The target is the tail assembly chaperone from Lewinellaceae.

Target sequence: MSQLSDAEIAEAATAVRRGMEVYVHREHGRMLVADDPERNVRADPEVFEIIMQTVSTDPDAYVHIERMPTDQAIQVMRDFTDRVRNQELWQNLSYALKRPRPFRTFKDELSKFPKNYERWRDFRQSRYEDYVRRSLQEG

Starting minibinder sequence: MSELERAKRRFYAALREFLARVVAYFVSVRALPDGSGVSLETSISPSAGLSESSLSPAERAAVRELQEAARNLQRVIDELRRQ

Predicted starting complex, target first:
């Protein structure tokens, strides 16, 4: 599974972050990315069914890359916060992580600082790519 | 049956045939956010060490039909948006 290109890893990471189903064939690296109609009302249920039927024919042939667990996703935000040099932003992000909706509050605070928001998106993408690589190694 | 439904049926049939025949091919298929169609990204996976030239005639036909069905579906959706 270590044979996926960096571009393929990045696409899988983006799909996982968006809550899509990602399956990677163990031998030849075919990647199937499907938008689940249970999670996205605009997703085409027939496309989803076709992809799921393909996986179901030989489920052991595929690695299912699951959504990142919530505690890990929060740790990604905490790790980024620890790297922020702007004291005001650092304090606001630290507070956001303690709120009932930390993902929304974190994003709202970062949106006030465009350069830091760009750095967050790059940092987040890199951490999701690491998660995908680990999933492929462990599956 | 509407032109849209015909285009969708052609696309679904092409996708099934493609997935049944062509295993070493990257596919990312998703609905567009506004519900107006599908986004299809296909390529031969470099990680599998295969190129399009290594596909059989039947496999190449399945790839070509999927691409044409996807383009046709998008064309029909675009025409409906202009109305």
């Amino acid at each position: 599974m270590s044979q996926l290109s960096d571009a393929e890893i990045a696409e899988a990471a983006t799909a996982v972050r968006r809550g899509m189903e990602v399956y990677v064939h163990r031998e030849h690296g075919r990647m199937l990315v499907a938008d689940d109609p249970e999670r996205n009302v605009r997703a085409d249920p027939e496309v989803f069914e076709i992809i799921m039927q393909t996986v179901s024919t030989d489920p052991d042939a595929y690695v299912h890359i699951e959504r990142m667990p919530t505690d890990q996703a929060i740790q990604v935000m905490r790790d980024f916060t620890d790297r922020v040099r702007n004291q005001e932003l650092w304090q606001n992000l630290s507070y956001a992580l303690k709120r009932p909706r930390p993902f929304r509050t974190f994003k709202d605070e970062l949106s006030k600082f465009p350069k830091n928001y760009e750095r967050w998106r790059d940092f987040r993408q890199s951490r999701y790519e690491d998660y995908v690589r680990r999933s492929l190694q462990e599956g | 049956m509407s032109e849209l439904e015909r285009a969708k049926r052609r696309f679904y049939a092409a996708l099934r045939e493609f997935l049944a025949r062509v295993v070493a091919y990257f596919v990312s298929v998703r609905a567009l956010p506004d519900g107006s169609g599908v986004s299809l990204e296909t390529s031969i996976s470099p990680s599998a060490g295969l190129s399009e030239s290594s596909l059989s005639p039947a496999e190449r036909a399945a790839v070509r039909e999927l691409q044409e069905a996807a383009r046709n579906l998008q064309r029909v959706i675009d025409e409906l948006r202009r109305q």

Every structure and binding effect described here is a computational prediction, not a measurement.

In the first step, R16L is predicted to impair binding severely. In the starting design, Arg16 on the binder's first helix forms a salt bridge with target Glu46 and lies against Ile50. With leucine there, the binder cannot be placed reliably on the target. The lost charge pair is a plausible cause, and the starting design remains the baseline.

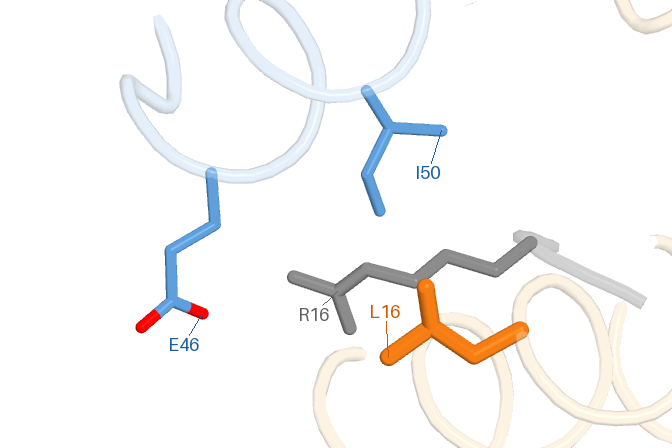
R16L beside target Glu46 and Ile50, with the old side chain in gray, the new one in orange and target residues in blue. The close-ups each come from a single predicted structure, whose polar contacts are dashed; the discussion ignores those that don't recur across predictions.

P33S in the binder is expected to raise affinity for the target. Pro33, on the first strand, makes a backbone hydrogen bond to target Arg42, whereas serine only grazes that residue. These contacts do not explain the gain, although removing proline frees a backbone NH and may relax the strand. Ser33 joins the baseline.

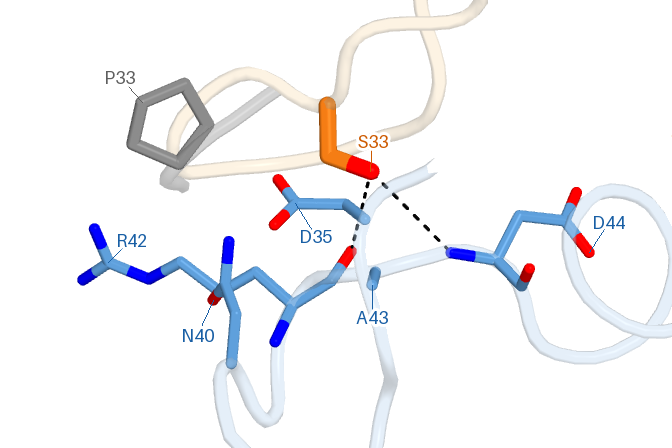
P33S near target Arg42, Ala43 and Asp44, with the old binder laid onto the new pose.

The binder is next altered by V23T, and its predicted grip on the target stays about as it was. Val23 sits in a loop at the fringe of target His28 and Arg30. Threonine hydrogen-bonds to His28, but through its backbone, so the new hydroxyl appears to add little. The mutation is not kept.

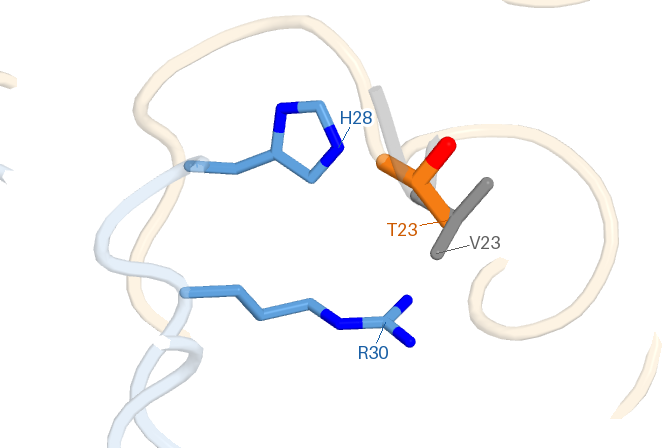
V23T beside target His28 and Arg30.

F26Y likely leaves modelled complex formation almost unaffected. Phe26, on the binder's first strand, has no consistent partner in the baseline. Tyrosine hydrogen-bonds to target Glu11 and rests against Glu11 and Met31. The new bond may only repay the cost of taking its polar groups out of water, and the baseline keeps Phe26.

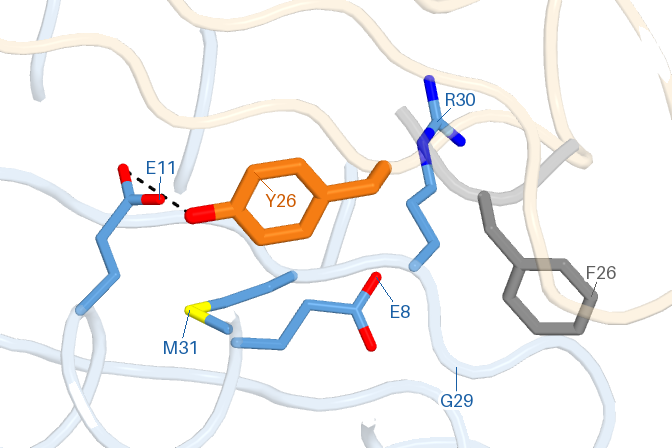
F26Y near target Glu11 and Met31, with the old binder laid onto the new pose.

S45R is predicted to strengthen binding to the target. Ser45, on the binder's second strand, makes no lasting contact, while arginine reaches target Glu11 in a salt bridge. Binder Tyr25 also gains a backbone bond with target Met31, and binder Arg30 engages target Arg18, although binder Tyr12 leaves target Val47. The benefit may come from the charge pair or from these wider adjustments around a longer side chain. Arg45 is carried forward.

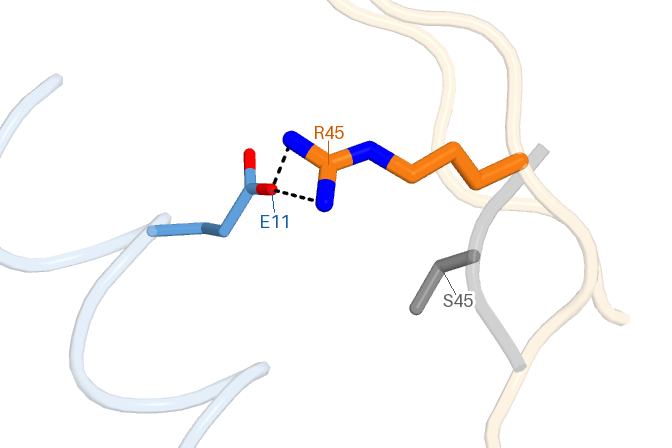
S45R and target Glu11, with the old binder laid onto the new pose.

If R16M/A24K is made in this binder, computed binding goes down. Met16 preserves the packing against target Ile50 but cannot reproduce arginine's salt bridge with Glu46. In the binder's loop, Lys24 lies against target His28, which alanine only skims. The missing charge pair would agree with the R16L result, but the two mutations are not separated here. Neither is kept.

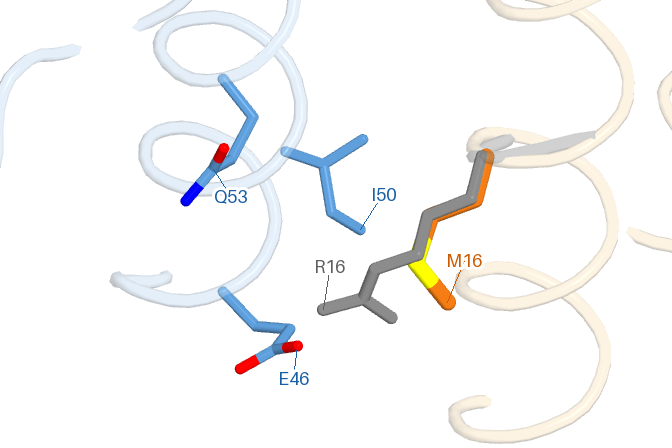
R16M near target Glu46, Ile50 and Gln53.

L19Y/E41Y is predicted to impair binding greatly. On the binder's first helix, Tyr19 retains leucine's backbone hydrogen bond to target Arg30 and adds packing against Arg30, Leu32, Ile50 and Thr54. On the second strand, Tyr41 gives up glutamate's salt bridge with target Arg18. Backbone bonds to target Met31 and Val33 also disappear. A bulky ring may disturb the strand pairing, and the lost salt bridge may add to the cost. The baseline stands.

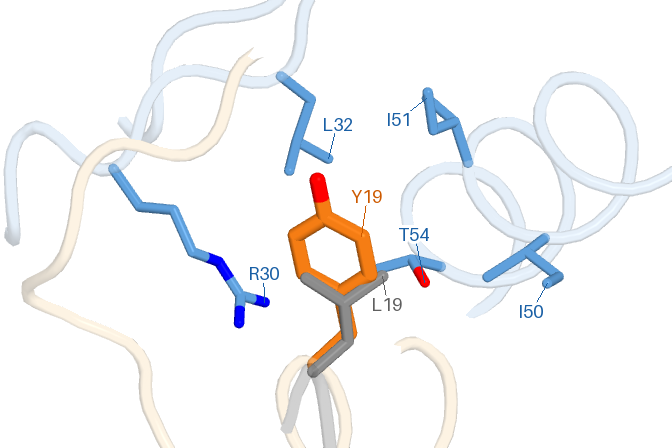
L19Y among target Arg30, Leu32, Ile50, Ile51 and Thr54.

S28Q/R45S in the binder is expected to lower affinity for the target. Gln28, on the first strand, rests on target Val33 just as serine does. Ser45 loses the salt bridge with target Glu11 and only brushes Glu8. Because R45S reverses a mutation that helps on its own, it is the likelier cause, though a cost from Gln28 is not excluded. The pair is set aside.

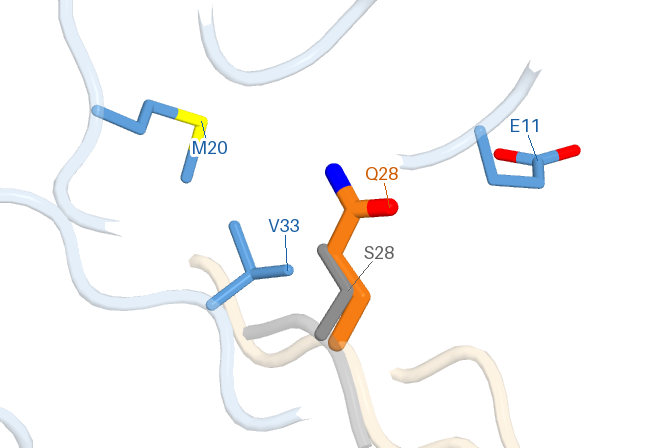
S28Q near target Glu11, Met20 and Val33.

The binder is then altered by L19D, which sharply loosens its modelled hold on the target. Leu19 hydrogen-bonds to target Arg30 through its backbone and lies near the nonpolar Leu32, Ile50 and Ile51. The aspartate variant yields no dependable complex, presumably because burying a carboxylate in such surroundings is costly. Leu19 stays.

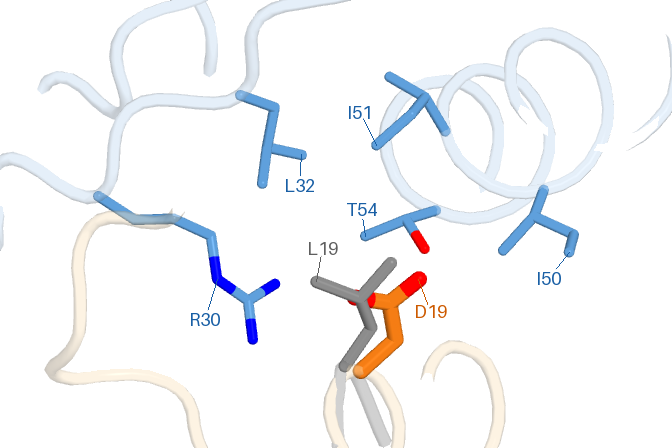
L19D near target Leu32, Ile50 and Ile51, with the variant laid onto the earlier design's pose.

L32R/E41L is expected to disfavor complex formation. Binder Leu32, on the first strand, lies against target Arg42 and Ala43. Arginine keeps the Arg42 contact and adds a salt bridge with Asp35. Meanwhile Leu41 forfeits the salt bridge with target Arg18, and binder Arg30 also loses its hold on that residue. Both variants lacking Glu41 fare worse, which suggests that the acid matters, although neither isolates it. The baseline is unchanged.

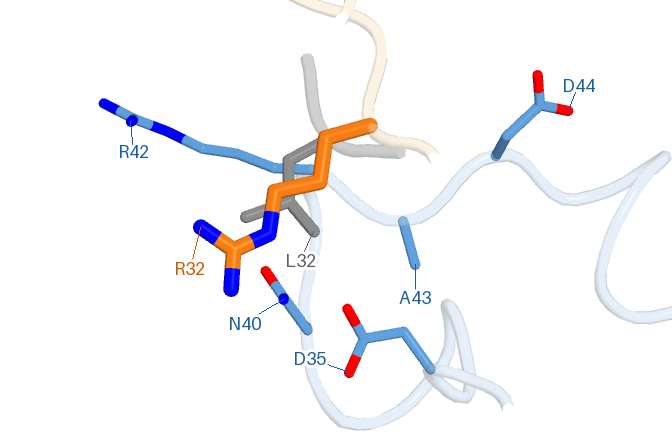
L32R near target Asp35, Arg42 and Ala43.

F11Q/L32I is predicted to weaken binding drastically. In the baseline, Phe11 on the binder's first helix has only marginal contact with target Val47, and binder Leu32 rests on target Arg42 and Ala43. The variant has no trustworthy bound arrangement to inspect. Phe11 may support the binder's own fold, or the branched isoleucine may fit poorly, but this step cannot distinguish the two. Both mutations are dropped.

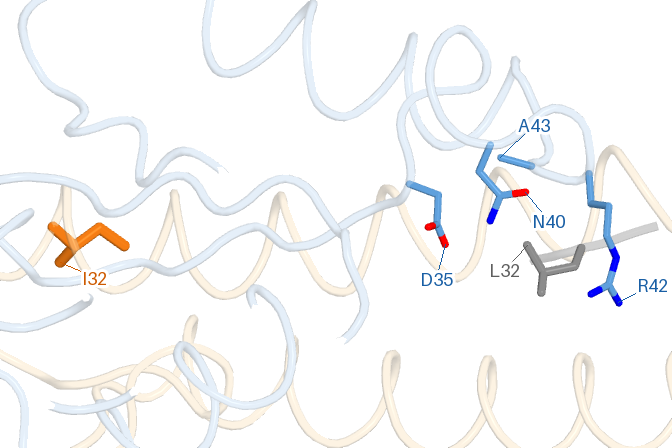
L32I near target Arg42 and Ala43, with the variant laid onto the earlier design's pose.

With Y12R/F18V in the binder's first helix, predicted binding goes down. Tyr12 hydrogen-bonds to target Asp44 and lies across Asp44, Glu46 and Ile50. Arg12 forms salt bridges with both acids, but binder Arg16 loses its own bridge to Glu46, and the backbone bond from binder Tyr25 to target Met31 also goes. Residue 18 hardly reaches target Arg30 in either form. The two arginines may compete for one acid, or Val18 may support the helix less well. Neither mutation is retained.

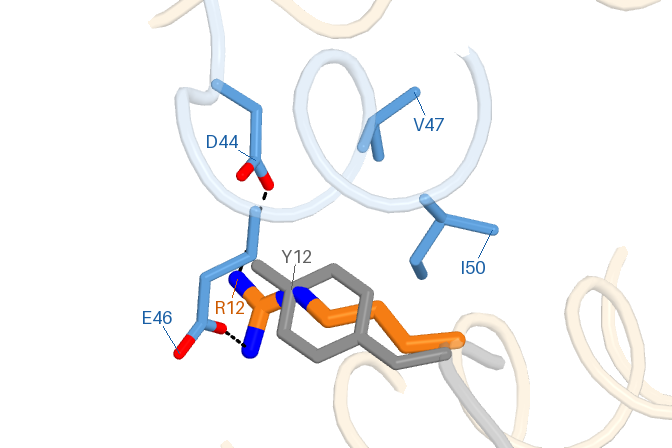
Y12R beside target Asp44, Glu46, Val47 and Ile50.

F26H/S47R is predicted to improve binding. In the current baseline, binder Phe26 lies against target Glu11 and Met31. His26 hydrogen-bonds to target Glu8 and the Met31 backbone while contacting Glu8, Arg30 and Met31. In a binder loop, Arg47 replaces serine's glancing contacts with a hydrogen bond to the backbone of target His28 and packing against His28 and Arg30. Binder Leu19 also settles onto target Leu32, Ile50 and Ile51, while binder Tyr25 loses its backbone bond. Either new side chain could account for the gain by supplying hydrogen-bond partners, and both enter the baseline.

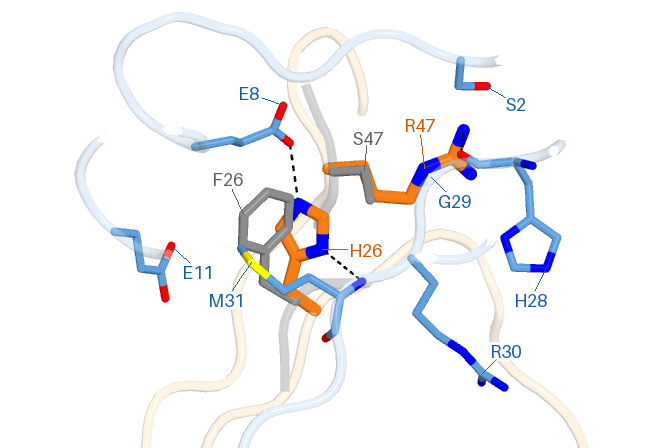
F26H/S47R near target Glu8, His28, Arg30 and Met31.

S33N in the binder is expected to leave affinity for the target essentially intact. Serine and asparagine both make a backbone-to-backbone hydrogen bond with target Arg42. This fits the idea that position 33 works through its main chain, with either small polar side chain acceptable. The baseline keeps Ser33.

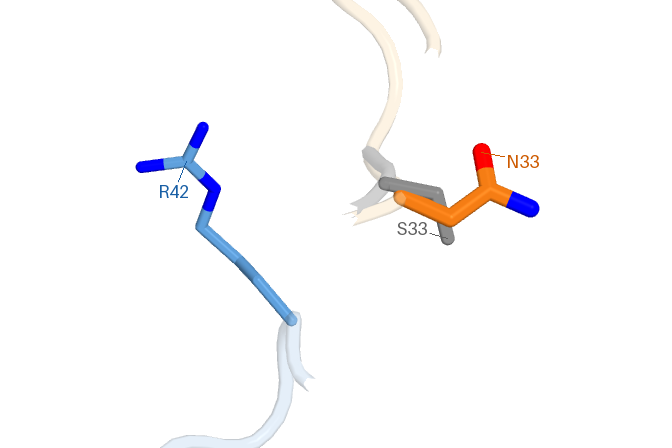
S33N beside target Arg42.

The binder is altered by Y25D, and its predicted grip becomes much looser. Residue 25, on the first strand, scarcely meets target Arg30 before or after, so direct contacts do not explain the loss. Binder Leu19, however, comes away from target Leu32, Ile50 and Ile51. The tyrosine ring may therefore brace the binder so that its helix meets this nonpolar patch. Tyr25 is retained.

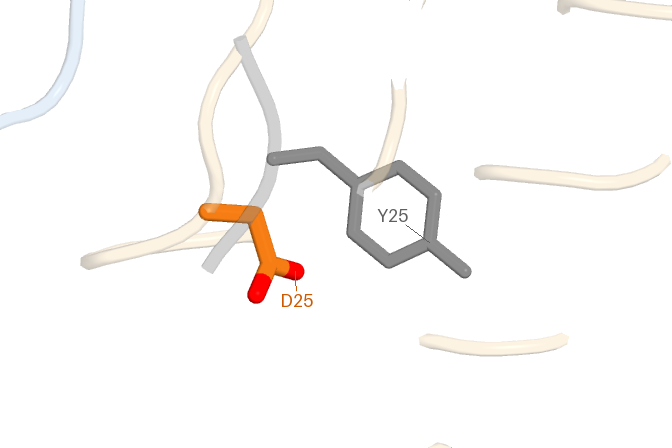
Y25D, with no target residue close enough to be drawn.

L19F is expected to disfavor complex formation. Phenylalanine preserves leucine's backbone hydrogen bond to target Arg30 and its packing against Leu32, Ile50 and Ile51, and it also reaches Thr54. The contacts alone thus give no reason for the decline. Together with the tyrosine and aspartate variants, the result suggests a site suited to a nonpolar side chain of moderate size. The baseline keeps Leu19.

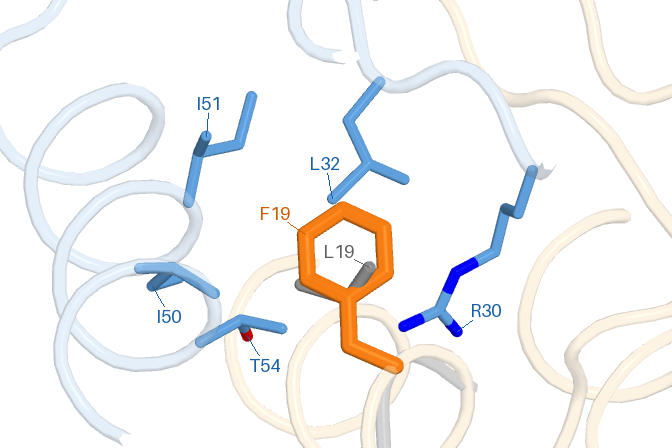
L19F among target Arg30, Leu32, Ile50, Ile51 and Thr54.

H26N/R45L leaves computed binding to the target roughly unchanged. Binder Asn26 reproduces histidine's hydrogen bonds to target Glu8 and the Met31 backbone, with less packing, while Leu45 loses the salt bridge with target Glu11. That bridge may be dispensable in this setting, or asparagine may offset its loss. The pair is not adopted.

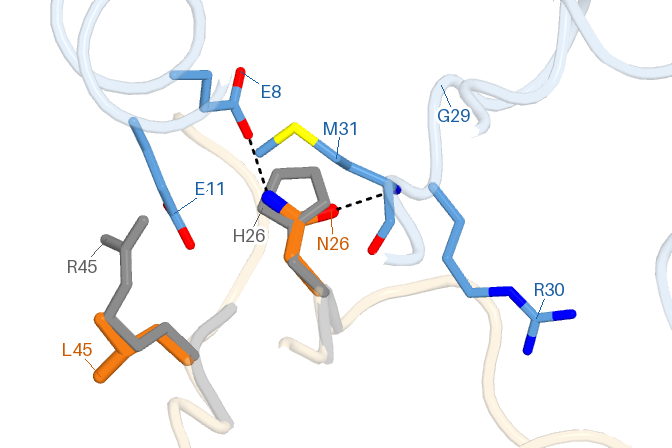
H26N/R45L near target Glu8, Glu11 and Met31.

The best design overall carries F26H/P33S/S45R/S47R. It is predicted to bind far better than the starting design, and its interface is modelled with confidence.

Final sequence: MSELERAKRRFYAALREFLARVVAYHVSVRALSDGSGVSLETSIRPRAGLSESSLSPAERAAVRELQEAARNLQRVIDELRRQ

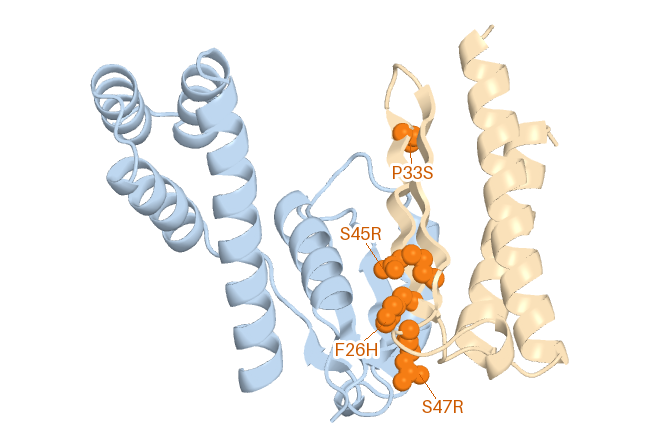
The whole final complex, with the target in pale blue, the binder in pale orange and the side chains that differ from the start as orange spheres.

The predictions favor a binder that pairs a strand with the target's backbone and lays a helix over its nonpolar patch. Binder Val27 and Val29 make main-chain bonds along target Met31 and Val33, and binder Ala31 and Ser33 continue the pairing to target Asp44 and Arg42. Position 33 does better with serine than with proline, and it accepts asparagine. On the helix, the favored residues are Tyr12 against target Asp44, a positively charged Arg16 opposite target Glu46, and an aliphatic Leu19 against target Leu32, Ile50 and Ile51.

Around this core, the predictions favor polar partners: histidine or asparagine at binder position 26 for target Glu8 and Met31, Arg47 for target His28, and Glu41 for target Arg18. These three preferences rest on paired mutations. At position 45, near target Glu11, arginine is preferred to serine, though leucine is tolerated alongside Asn26.

The predictions argue against removing the charge at binder position 16, placing an acid or an aromatic ring at 19, and exchanging Glu41 for a hydrophobic residue. They also call for caution with binder aromatics that hardly contact the target, most clearly Tyr25 and possibly Phe11 and Phe18, since these may hold the binding surface in shape.